# Reading replacements in a minibinder against a Musa dirigent protein

The target is a dirigent protein from Musa.

Target sequence: MASRPSNPSPSLLFLFLFMISSGIAAQKTTHLHFYFHETVRGPDATSIVVASLHKNSSTFGDIHVFDNALRESADPSSKLIGRAQGLATSSSLTDLSALTAINLVFTAGELNGSTLSLFGRVEGVTGPDDRSIVGGSGLFRLARGFALSRTVNISSTGYIVEFDVHVKHYY

Starting binder sequence: NEEVEDDKKFLERLMKQVKKEMEQKIQRYKDGDNGEEDEKRFKEEMKMANQMLKVLSDMLKGLYENPTEDVLEMVRDHLFPFR

Modelled complex:
Amino acid sequence: MASRPSNPSPSLLFLFLFMISSGIAAQKTTHLHFYFHETVRGPDATSIVVASLHKNSSTFGDIHVFDNALRESADPSSKLIGRAQGLATSSSLTDLSALTAINLVFTAGELNGSTLSLFGRVEGVTGPDDRSIVGGSGLFRLARGFALSRTVNISSTGYIVEFDVHVKHYY
Amino acid sequence: NEEVEDDKKFLERLMKQVKKEMEQKIQRYKDGDNGEEDEKRFKEEMKMANQMLKVLSDMLKGLYENPTEDVLEMVRDHLFPFR
Repeated sequence: MASRPSNPSPSLLFLFLFMISSGIAAQKTTHLHFYFHETVRGPDATSIVVASLHKNSSTFGDIHVFDNALRESADPSSKLIGRAQGLATSSSLTDLSALTAINLVFTAGELNGSTLSLFGRVEGVTGPDDRSIVGGSGLFRLARGFALSRTVNISSTGYIVEFDVHVKHYY
Repeated sequence: NEEVEDDKKFLERLMKQVKKEMEQKIQRYKDGDNGEEDEKRFKEEMKMANQMLKVLSDMLKGLYENPTEDVLEMVRDHLFPFR
């Protein structure tokens, strides 16, 4: 013999409100693809060394600060979509690796004014590297995800790095 | 002098590291299930690594032949390959 609650219990009201609240927060997955352009020399340098011990066996302790263009393609004249502003520090006693902390700041289109917070380790020279998206702002509030990157061009004046960023976030 | 010798040693270490990374990428490609996209990416990675070796080799040559302040500055600006 099945029994029913004799009234709409407080538990049913909580369940209803909980389901309504859950339906308000929509989670979105976004894939971004762009090119990070770094200039290390000349009057237009976007990246500078702010600390270095200049030892022959190690770059340990070196600190680099940068404000690099984010563009739609590897072409230096392609559309600017944002800036990568951050730092990198050589943090291994034995390997060529660095801790990076970078704000990906978007300045074009629907993403204008939003940011992603990238934090993680790069190792070696050529990539690929896999780093964490640990947060964001604007459209990317509460963002979590990862960024895959690889160097696609090297010259006497700088580097171009391809980024594929995958984020879960709320809008 | 000592700073130039330090930069030479670091550039040689960096070139060796790039070659080691190239060898690892070649081995992973040989061991993997590779589609058309994987082959394209592999070729691009090898091209970029060879370009890096050319840039480093030119810097190293500059230090051996005529270590001007411009050469030393260029080398130092590229010693941080971690973006």

Every structure and every effect on binding described here is a computed prediction, not a measurement.

## 1. Phenylalanine in place of Met52

Would phenylalanine in place of Met52 loosen the binder's hold on the target? Probably not; the predicted hold stays about the same.

On the binder's second helix, either side chain rests against target Val125 and Ile154. Both are hydrophobic, and the ring reaches no new partner, which may explain the tie. The starting design remains the incumbent, the best so far, on which the next design is built.

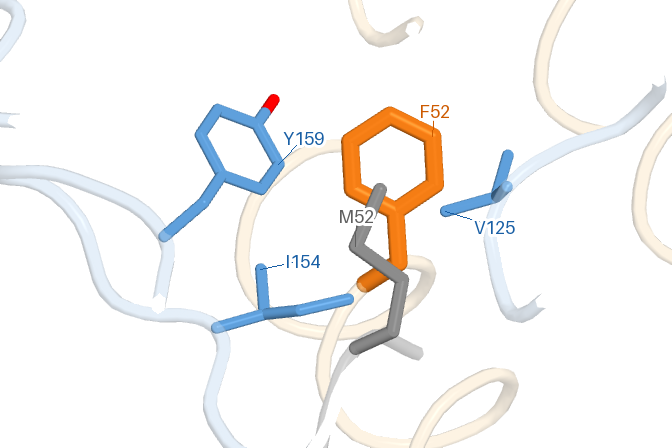
Phenylalanine (orange) in place of binder Met52 (gray), with target Val125, Ile154 and Tyr159 in blue. Dashes in these pictures mark polar contacts in a single prediction; the text counts only contacts that most of the models share.

## 2. Arginine in place of Leu79

With arginine in place of Leu79, does binding go down? No, it is predicted to go up.

The leucine, at the end of the binder's third helix, only grazes target Thr59. Arginine forms a salt bridge with target Asp62 and hydrogen bonds to Ser52 and the backbone of Ser58. A long, positive side chain seems to suit this polar patch, where leucine has nothing to pair with. This design becomes the incumbent.

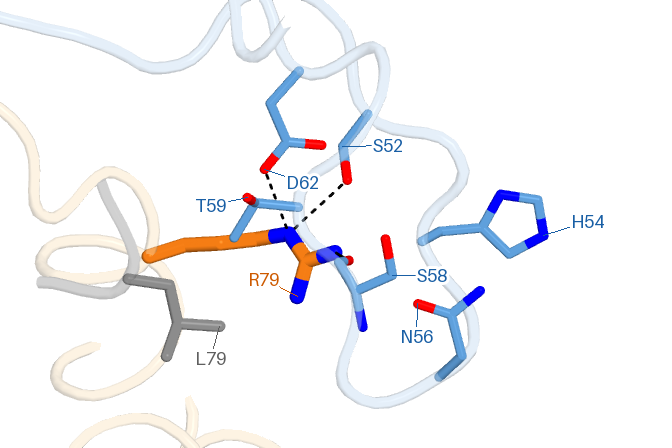
Arginine in place of binder Leu79, with target Ser52, Ser58, Thr59 and Asp62.

## 3. Leucine in place of Met74, methionine in place of Phe80

Is binding preserved with leucine in place of Met74 and methionine in place of Phe80? Yes, predicted binding is essentially preserved.

On the third helix, leucine keeps the contact with target Arg41 and adds Ser156. In the binder's tail loop, methionine covers most of the ring's footprint, including target His64, Ala88 and Ser90, but misses Ala98. Each hydrophobic replacement appears to do much the same job as its predecessor. Neither is carried forward.

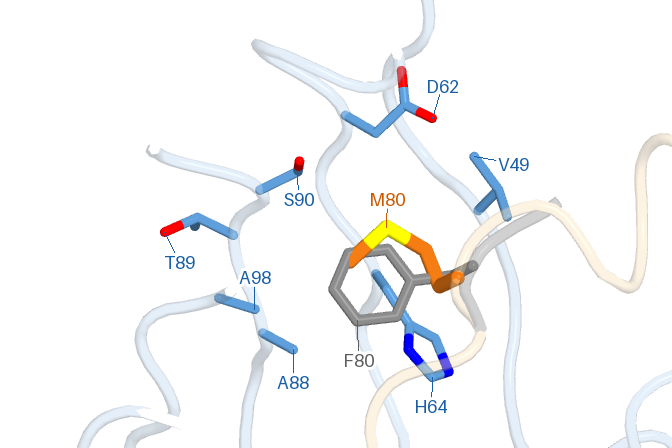
Methionine in place of binder Phe80, with target His64, Ala88, Ser90 and Ala98.

## 4. Phenylalanine in place of Met52, alongside Arg79

True or false: with Arg79 now in the binder, phenylalanine in place of Met52 would outperform the incumbent. False; the two are predicted to tie.

This time the ring reaches target Tyr159 as well as methionine's partners, Val125 and Ile154. An added contact does not necessarily make a better interface, and Met52 stays.

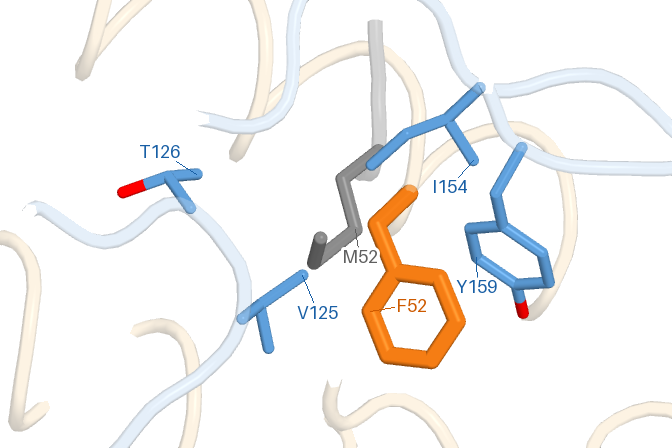
Phenylalanine in place of binder Met52, with target Val125, Thr126, Ile154 and Tyr159.

## 5. Threonine in place of Phe80, tyrosine in place of Arg83

Do threonine in place of Phe80 and tyrosine in place of Arg83 improve binding? No, they make predicted binding worse.

Threonine hydrogen bonds to target His64 but gives up the ring's broad contact with the surrounding strands. At the binder's last position, tyrosine lies against target Phe36, His64 and Phe66, but cannot supply arginine's salt bridge to Glu38. Lost packing, lost charge pairing or both could be responsible. The incumbent stands.

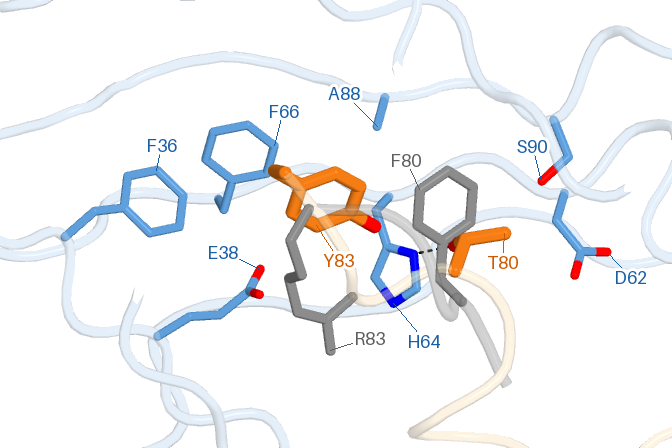
Tyrosine in place of binder Arg83 and threonine in place of Phe80, with target Phe36, Glu38, His64 and Phe66.

## 6. Valine in place of Pro81

Would valine in place of Pro81 hurt how the binder sticks? No, it is actually predicted to help.

Both residues sit in the tail against target Val125, so their own contacts do not explain the gain. Nearby, binder Phe82 picks up target Gly124. Proline restricts the backbone, and one possibility is that valine lets the tail settle more comfortably. Val81 joins Arg79 in the new incumbent.

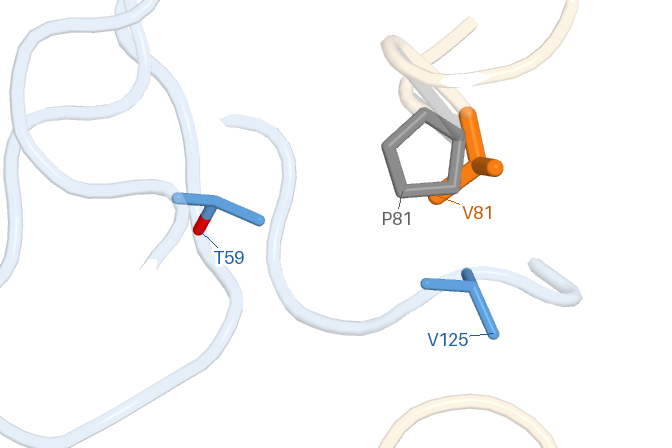
Valine in place of binder Pro81, with target Thr59 and Val125.

## 7. Histidine in place of Met48, isoleucine in place of Asp77

Would histidine in place of Met48 and isoleucine in place of Asp77 compromise the binder's hold? Yes, the modelled hold is far weaker.

On the second helix, methionine lies along target Thr151, Val152 and Asn153, whereas the more polar histidine meets only Val152. On the third helix, isoleucine touches target Val40 and Arg41 but forfeits aspartate's salt bridge to that arginine. Either loss could matter, and this design cannot separate them. Both replacements are dropped.

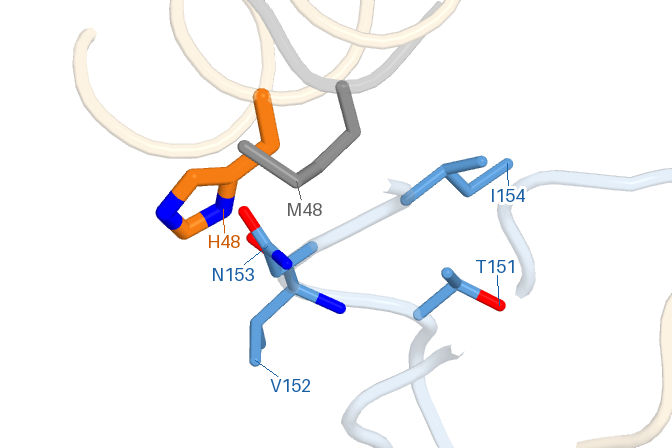
Histidine in place of binder Met48, with target Thr151, Val152, Asn153 and Ile154.

## 8. Glutamate in place of Arg79

Does binding fall with glutamate in place of Arg79? Yes, it is predicted to fall.

The salt bridge to target Asp62 gives way to a close approach of negative charges, and the hydrogen bonds to target Ser52 and Ser58 disappear. Repulsion and lost bonding probably both contribute. The incumbent keeps Arg79.

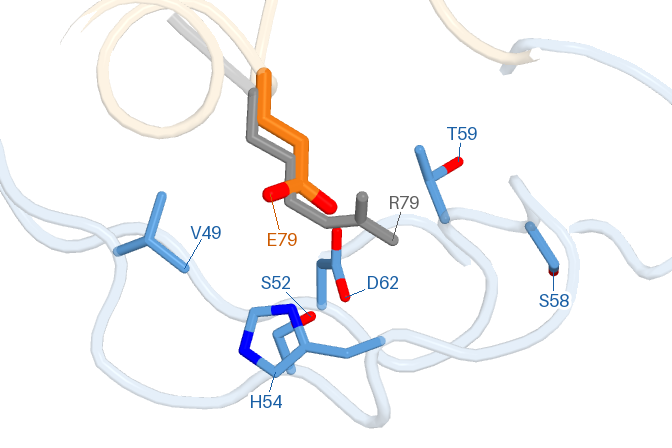
Glutamate in place of binder Arg79, with target Ser52, Ser58 and Asp62.

## 9. Alanine in place of both Arg79 and Val81

Is binding preserved with alanine in place of both Arg79 and Val81? No, computed binding is greatly reduced.

Ala79 makes no lasting contact, leaving target Ser52, Ser58 and Asp62 without their arginine partner. Ala81 touches target Tyr159 instead of Val125, and binder Phe80 slips off target Ala88 and Thr89. Earlier designs suggest that losing the arginine is costly, though the shifted tail may add to the damage. Neither alanine is kept.

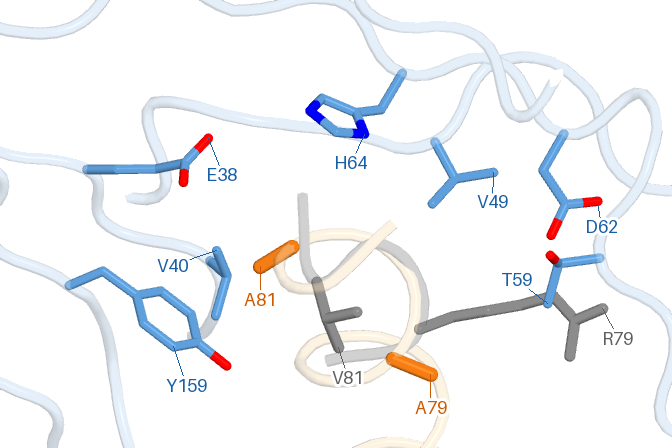
Alanine in place of binder Arg79 and Val81, with target Thr59, Asp62, His64 and Tyr159.

## 10. Valine in place of Met48, glutamine in place of Phe80

True or false: a design with valine in place of Met48 and glutamine in place of Phe80 would outperform the incumbent. True; it is expected to bind better.

Valine stays on target Thr151 and Val152 and trades Asn153 for the hydrophobic Ile154. Glutamine keeps target His64 but leaves the ring's other partners for Val40, Ser47, Ile48 and Val49. It hydrogen bonds to the target backbone at Ser47 and Ile48 and to the serine's side chain, as a phenyl ring cannot. The backbone of binder Phe82 also gains a hydrogen bond to target His64.

Both replacements make chemical sense, but neither can be credited alone. They enter the incumbent together.

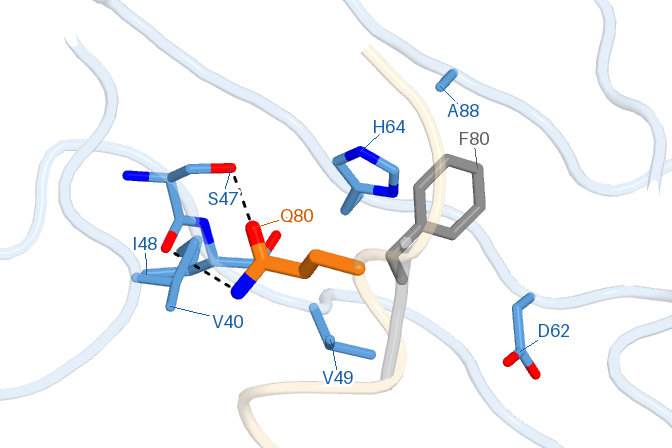
Glutamine in place of binder Phe80, with target Val40, Ser47, Ile48, Val49 and His64.

## 11. Arginine in place of Lys47, lysine in place of Arg79

Do arginine in place of Lys47 and lysine in place of Arg79 improve binding? No, the prediction is for weaker binding.

On the second helix, Arg47 hydrogen bonds to the backbone of target Val152, a residue the lysine only brushes. Lys79 rests on target Thr59, without arginine's bonds to Ser52, Ser58 and Asp62. Positive charge alone may therefore be insufficient at position 79, although the paired replacement leaves this uncertain. The incumbent is unchanged.

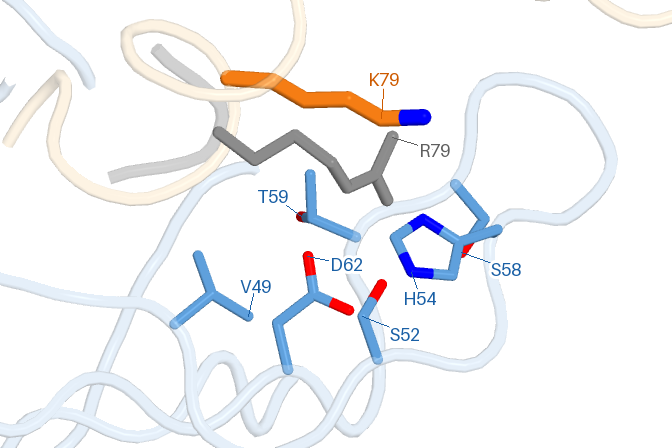
Lysine in place of binder Arg79, with target Ser52, Ser58, Thr59 and Asp62.

## 12. Threonine in place of Glu3, phenylalanine in place of Lys47

Would threonine in place of Glu3 and phenylalanine in place of Lys47 hurt how the binder sticks? Yes, they are predicted to hurt.

Glu3, early in the binder's first helix, leans on target His54, while Lys47 skims target Val152. Neither new residue keeps a stable contact, and binder Asp7 loses its hydrogen bond to His54. Binder His78 and Gln80 also lose hydrogen bonds, so the cause is hard to localize. Both replacements are set aside.

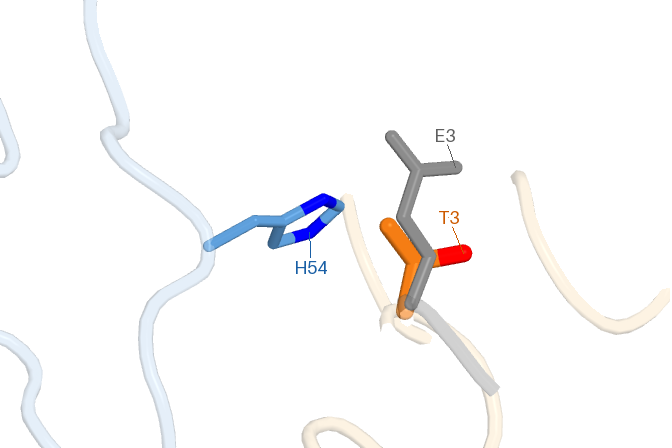
Threonine in place of binder Glu3, with target His54.

## 13. Lysine in place of Gln80

Would lysine in place of Gln80 compromise the binder's hold? Yes, the predicted hold weakens.

Lysine still touches target Val40 and His64 and adds Tyr159, but the hydrogen bonds to Ser47 and Ile48 vanish. So does the backbone bond from binder Phe82 to target His64. Glutamine's amide can both donate and accept hydrogen bonds, which plausibly suits this strand better than a charged amine that only donates. Gln80 stays.

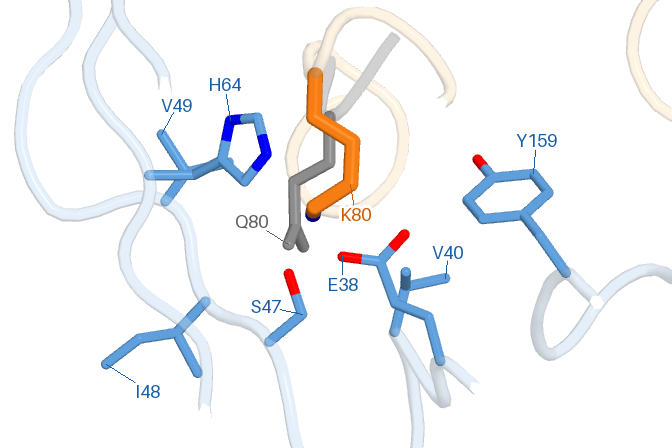
Lysine in place of binder Gln80, with target Val40, Ser47, Ile48, His64 and Tyr159.

## 14. Glutamate in place of Arg76

Does binding drop with glutamate in place of Arg76? No, it is predicted to stay level.

This third-helix arginine has only a glancing contact with target Val49. Glutamate hydrogen bonds to target His54, while binder Glu3 and Asp7 let go of that histidine. The exchange of partners may simply cancel out, and the incumbent retains Arg76.

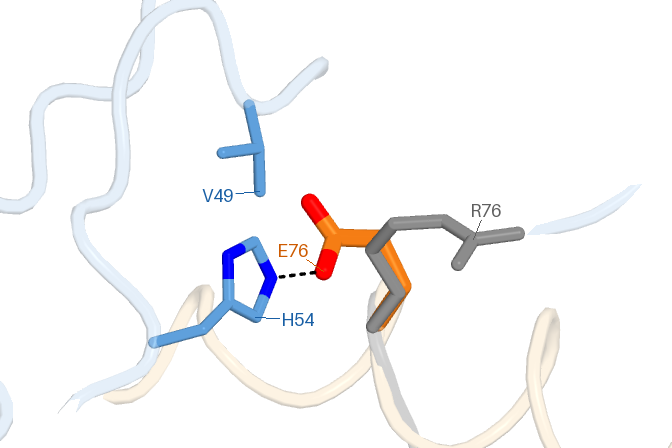
Glutamate in place of binder Arg76, with target Val49 and His54.

## 15. Glutamine in place of Lys9, glycine in place of Glu44

Is binding preserved with glutamine in place of Lys9 and glycine in place of Glu44? Yes, modelled binding is essentially unchanged.

On the first helix, glutamine only brushes target Ser57, where lysine makes fuller contact. On the second, glycine gives up glutamate's contact with target Val152. These contacts appear dispensable, but removing them brings no advantage, so the incumbent stands.

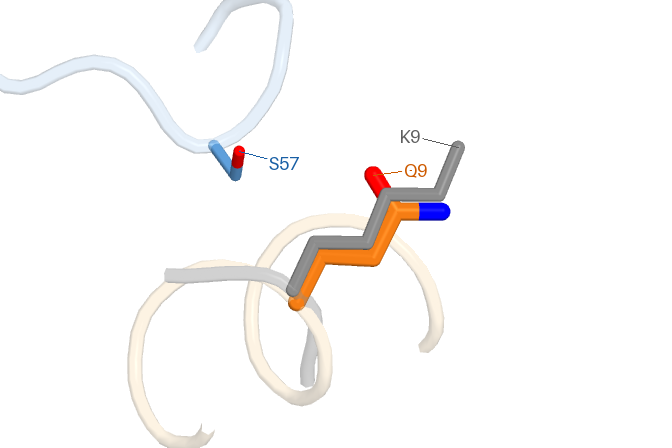
Glutamine in place of binder Lys9, with target Ser57.

## 16. Asparagine in place of Asp7, leucine in place of Arg13

True or false: a design with asparagine in place of Asp7 and leucine in place of Arg13 would outperform the incumbent. False; it is predicted to underperform.

Both positions tie the first helix to target loops. Asparagine does not maintain aspartate's hydrogen bond to target His54, and leucine's side chain cannot reproduce arginine's bonds to the target backbone at Ser57 and Thr94. Losing these polar links probably explains the decline, though their shares are unknown. Neither replacement goes forward.

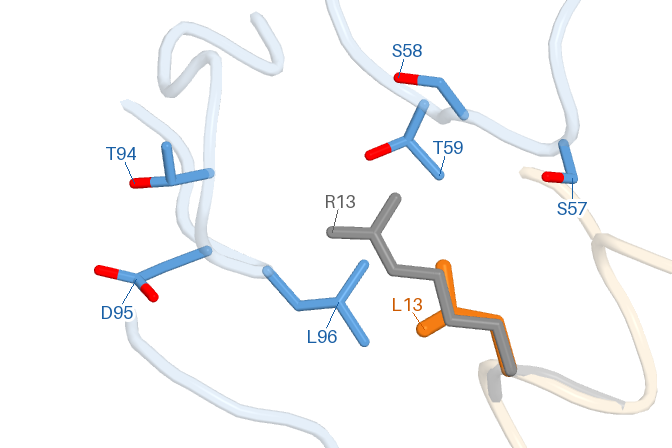
Leucine in place of binder Arg13, with target Ser57, Thr94 and Leu96.

## 17. Isoleucine in place of Met74

Does isoleucine in place of Met74 improve binding? No, it makes predicted binding far worse.

Both side chains lie against target Arg41, so the local contacts do not explain the drop. Farther away, binder Glu3 and Asp7 lose target His54, and binder Val48 loses target Ile154. Leucine is tolerated here in design 3, alongside another replacement; isoleucine branches closer to the backbone and might disturb how the helices sit. Met74 is retained.

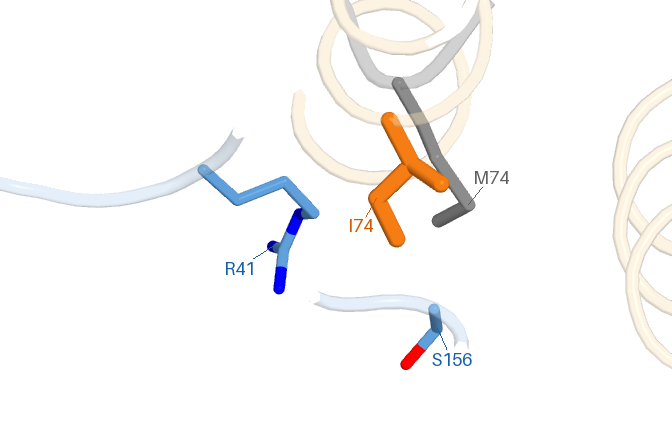
Isoleucine in place of binder Met74, with target Arg41 and Ser156.

## 18. Asparagine in place of both Phe10 and Val48

Would asparagine in place of both Phe10 and Val48 hurt how the binder sticks? Yes, it is predicted to hurt a great deal.

On the first helix, Phe10 rests on target Thr59, which asparagine scarcely reaches, and nearby binder Arg13 loses its bonds to target Ser57 and Thr94. Asn48 hydrogen bonds to the target backbone at Thr151 and Val152 but gives up valine's contact with Ile154. The new polar bonds apparently cannot offset the losses at one or both sites. The incumbent stands.

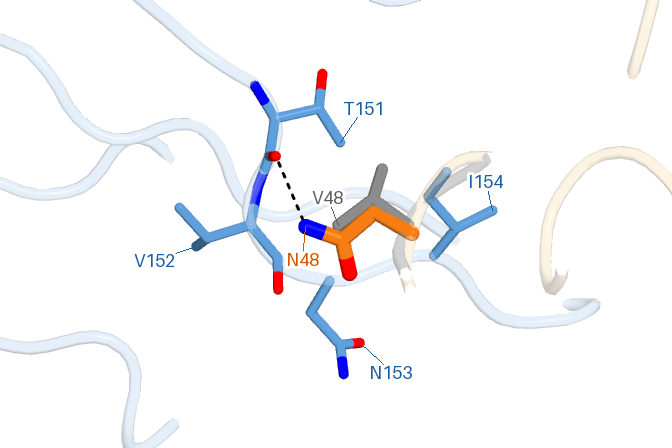
Asparagine in place of binder Val48, with target Thr151, Val152 and Ile154.

## What this target wants from a binder

The best overall is design 10, which carries Val48, Arg79, Gln80 and Val81. It is predicted to bind far better than the starting design, and its interface is modelled with confidence.

Final binder sequence: NEEVEDDKKFLERLMKQVKKEMEQKIQRYKDGDNGEEDEKRFKEEMKVANQMLKVLSDMLKGLYENPTEDVLEMVRDHRQVFR

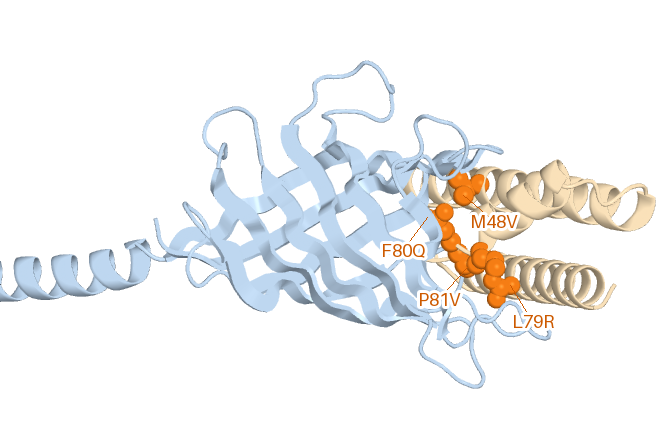
The whole final complex, with the target in pale blue, the binder in pale orange and the side chains that differ from the start as orange spheres.

The clearest preferences lie at the end of the binder's third helix and in its tail. The predictions favor arginine at 79, pairing with target Asp62 while bonding to Ser52 and Ser58. They prefer glutamine to lysine at 80, facing target Ser47 and Ile48, and valine to proline at 81, against target Val125.

Paired replacements give less certain guidance. They point to a hydrophobic residue at binder position 48, along the target strand from Thr151 to Ile154, and to keeping the salt bridges from binder Asp77 to target Arg41 and from binder Arg83 to target Glu38. On the first helix, they support retaining the ring of Phe10 and the hydrogen bonds of Asp7 and Arg13. Binder position 52 accepts methionine or phenylalanine, and positions 9, 44 and 76 tolerate the replacements tried.

The predictions argue against a negative charge beside target Asp62, against isoleucine at binder position 74 and, more tentatively, against polar residues at 10 and 48. They favor side chains whose shape and hydrogen bonding fit the site, since matching only charge or hydrophobicity can fall short.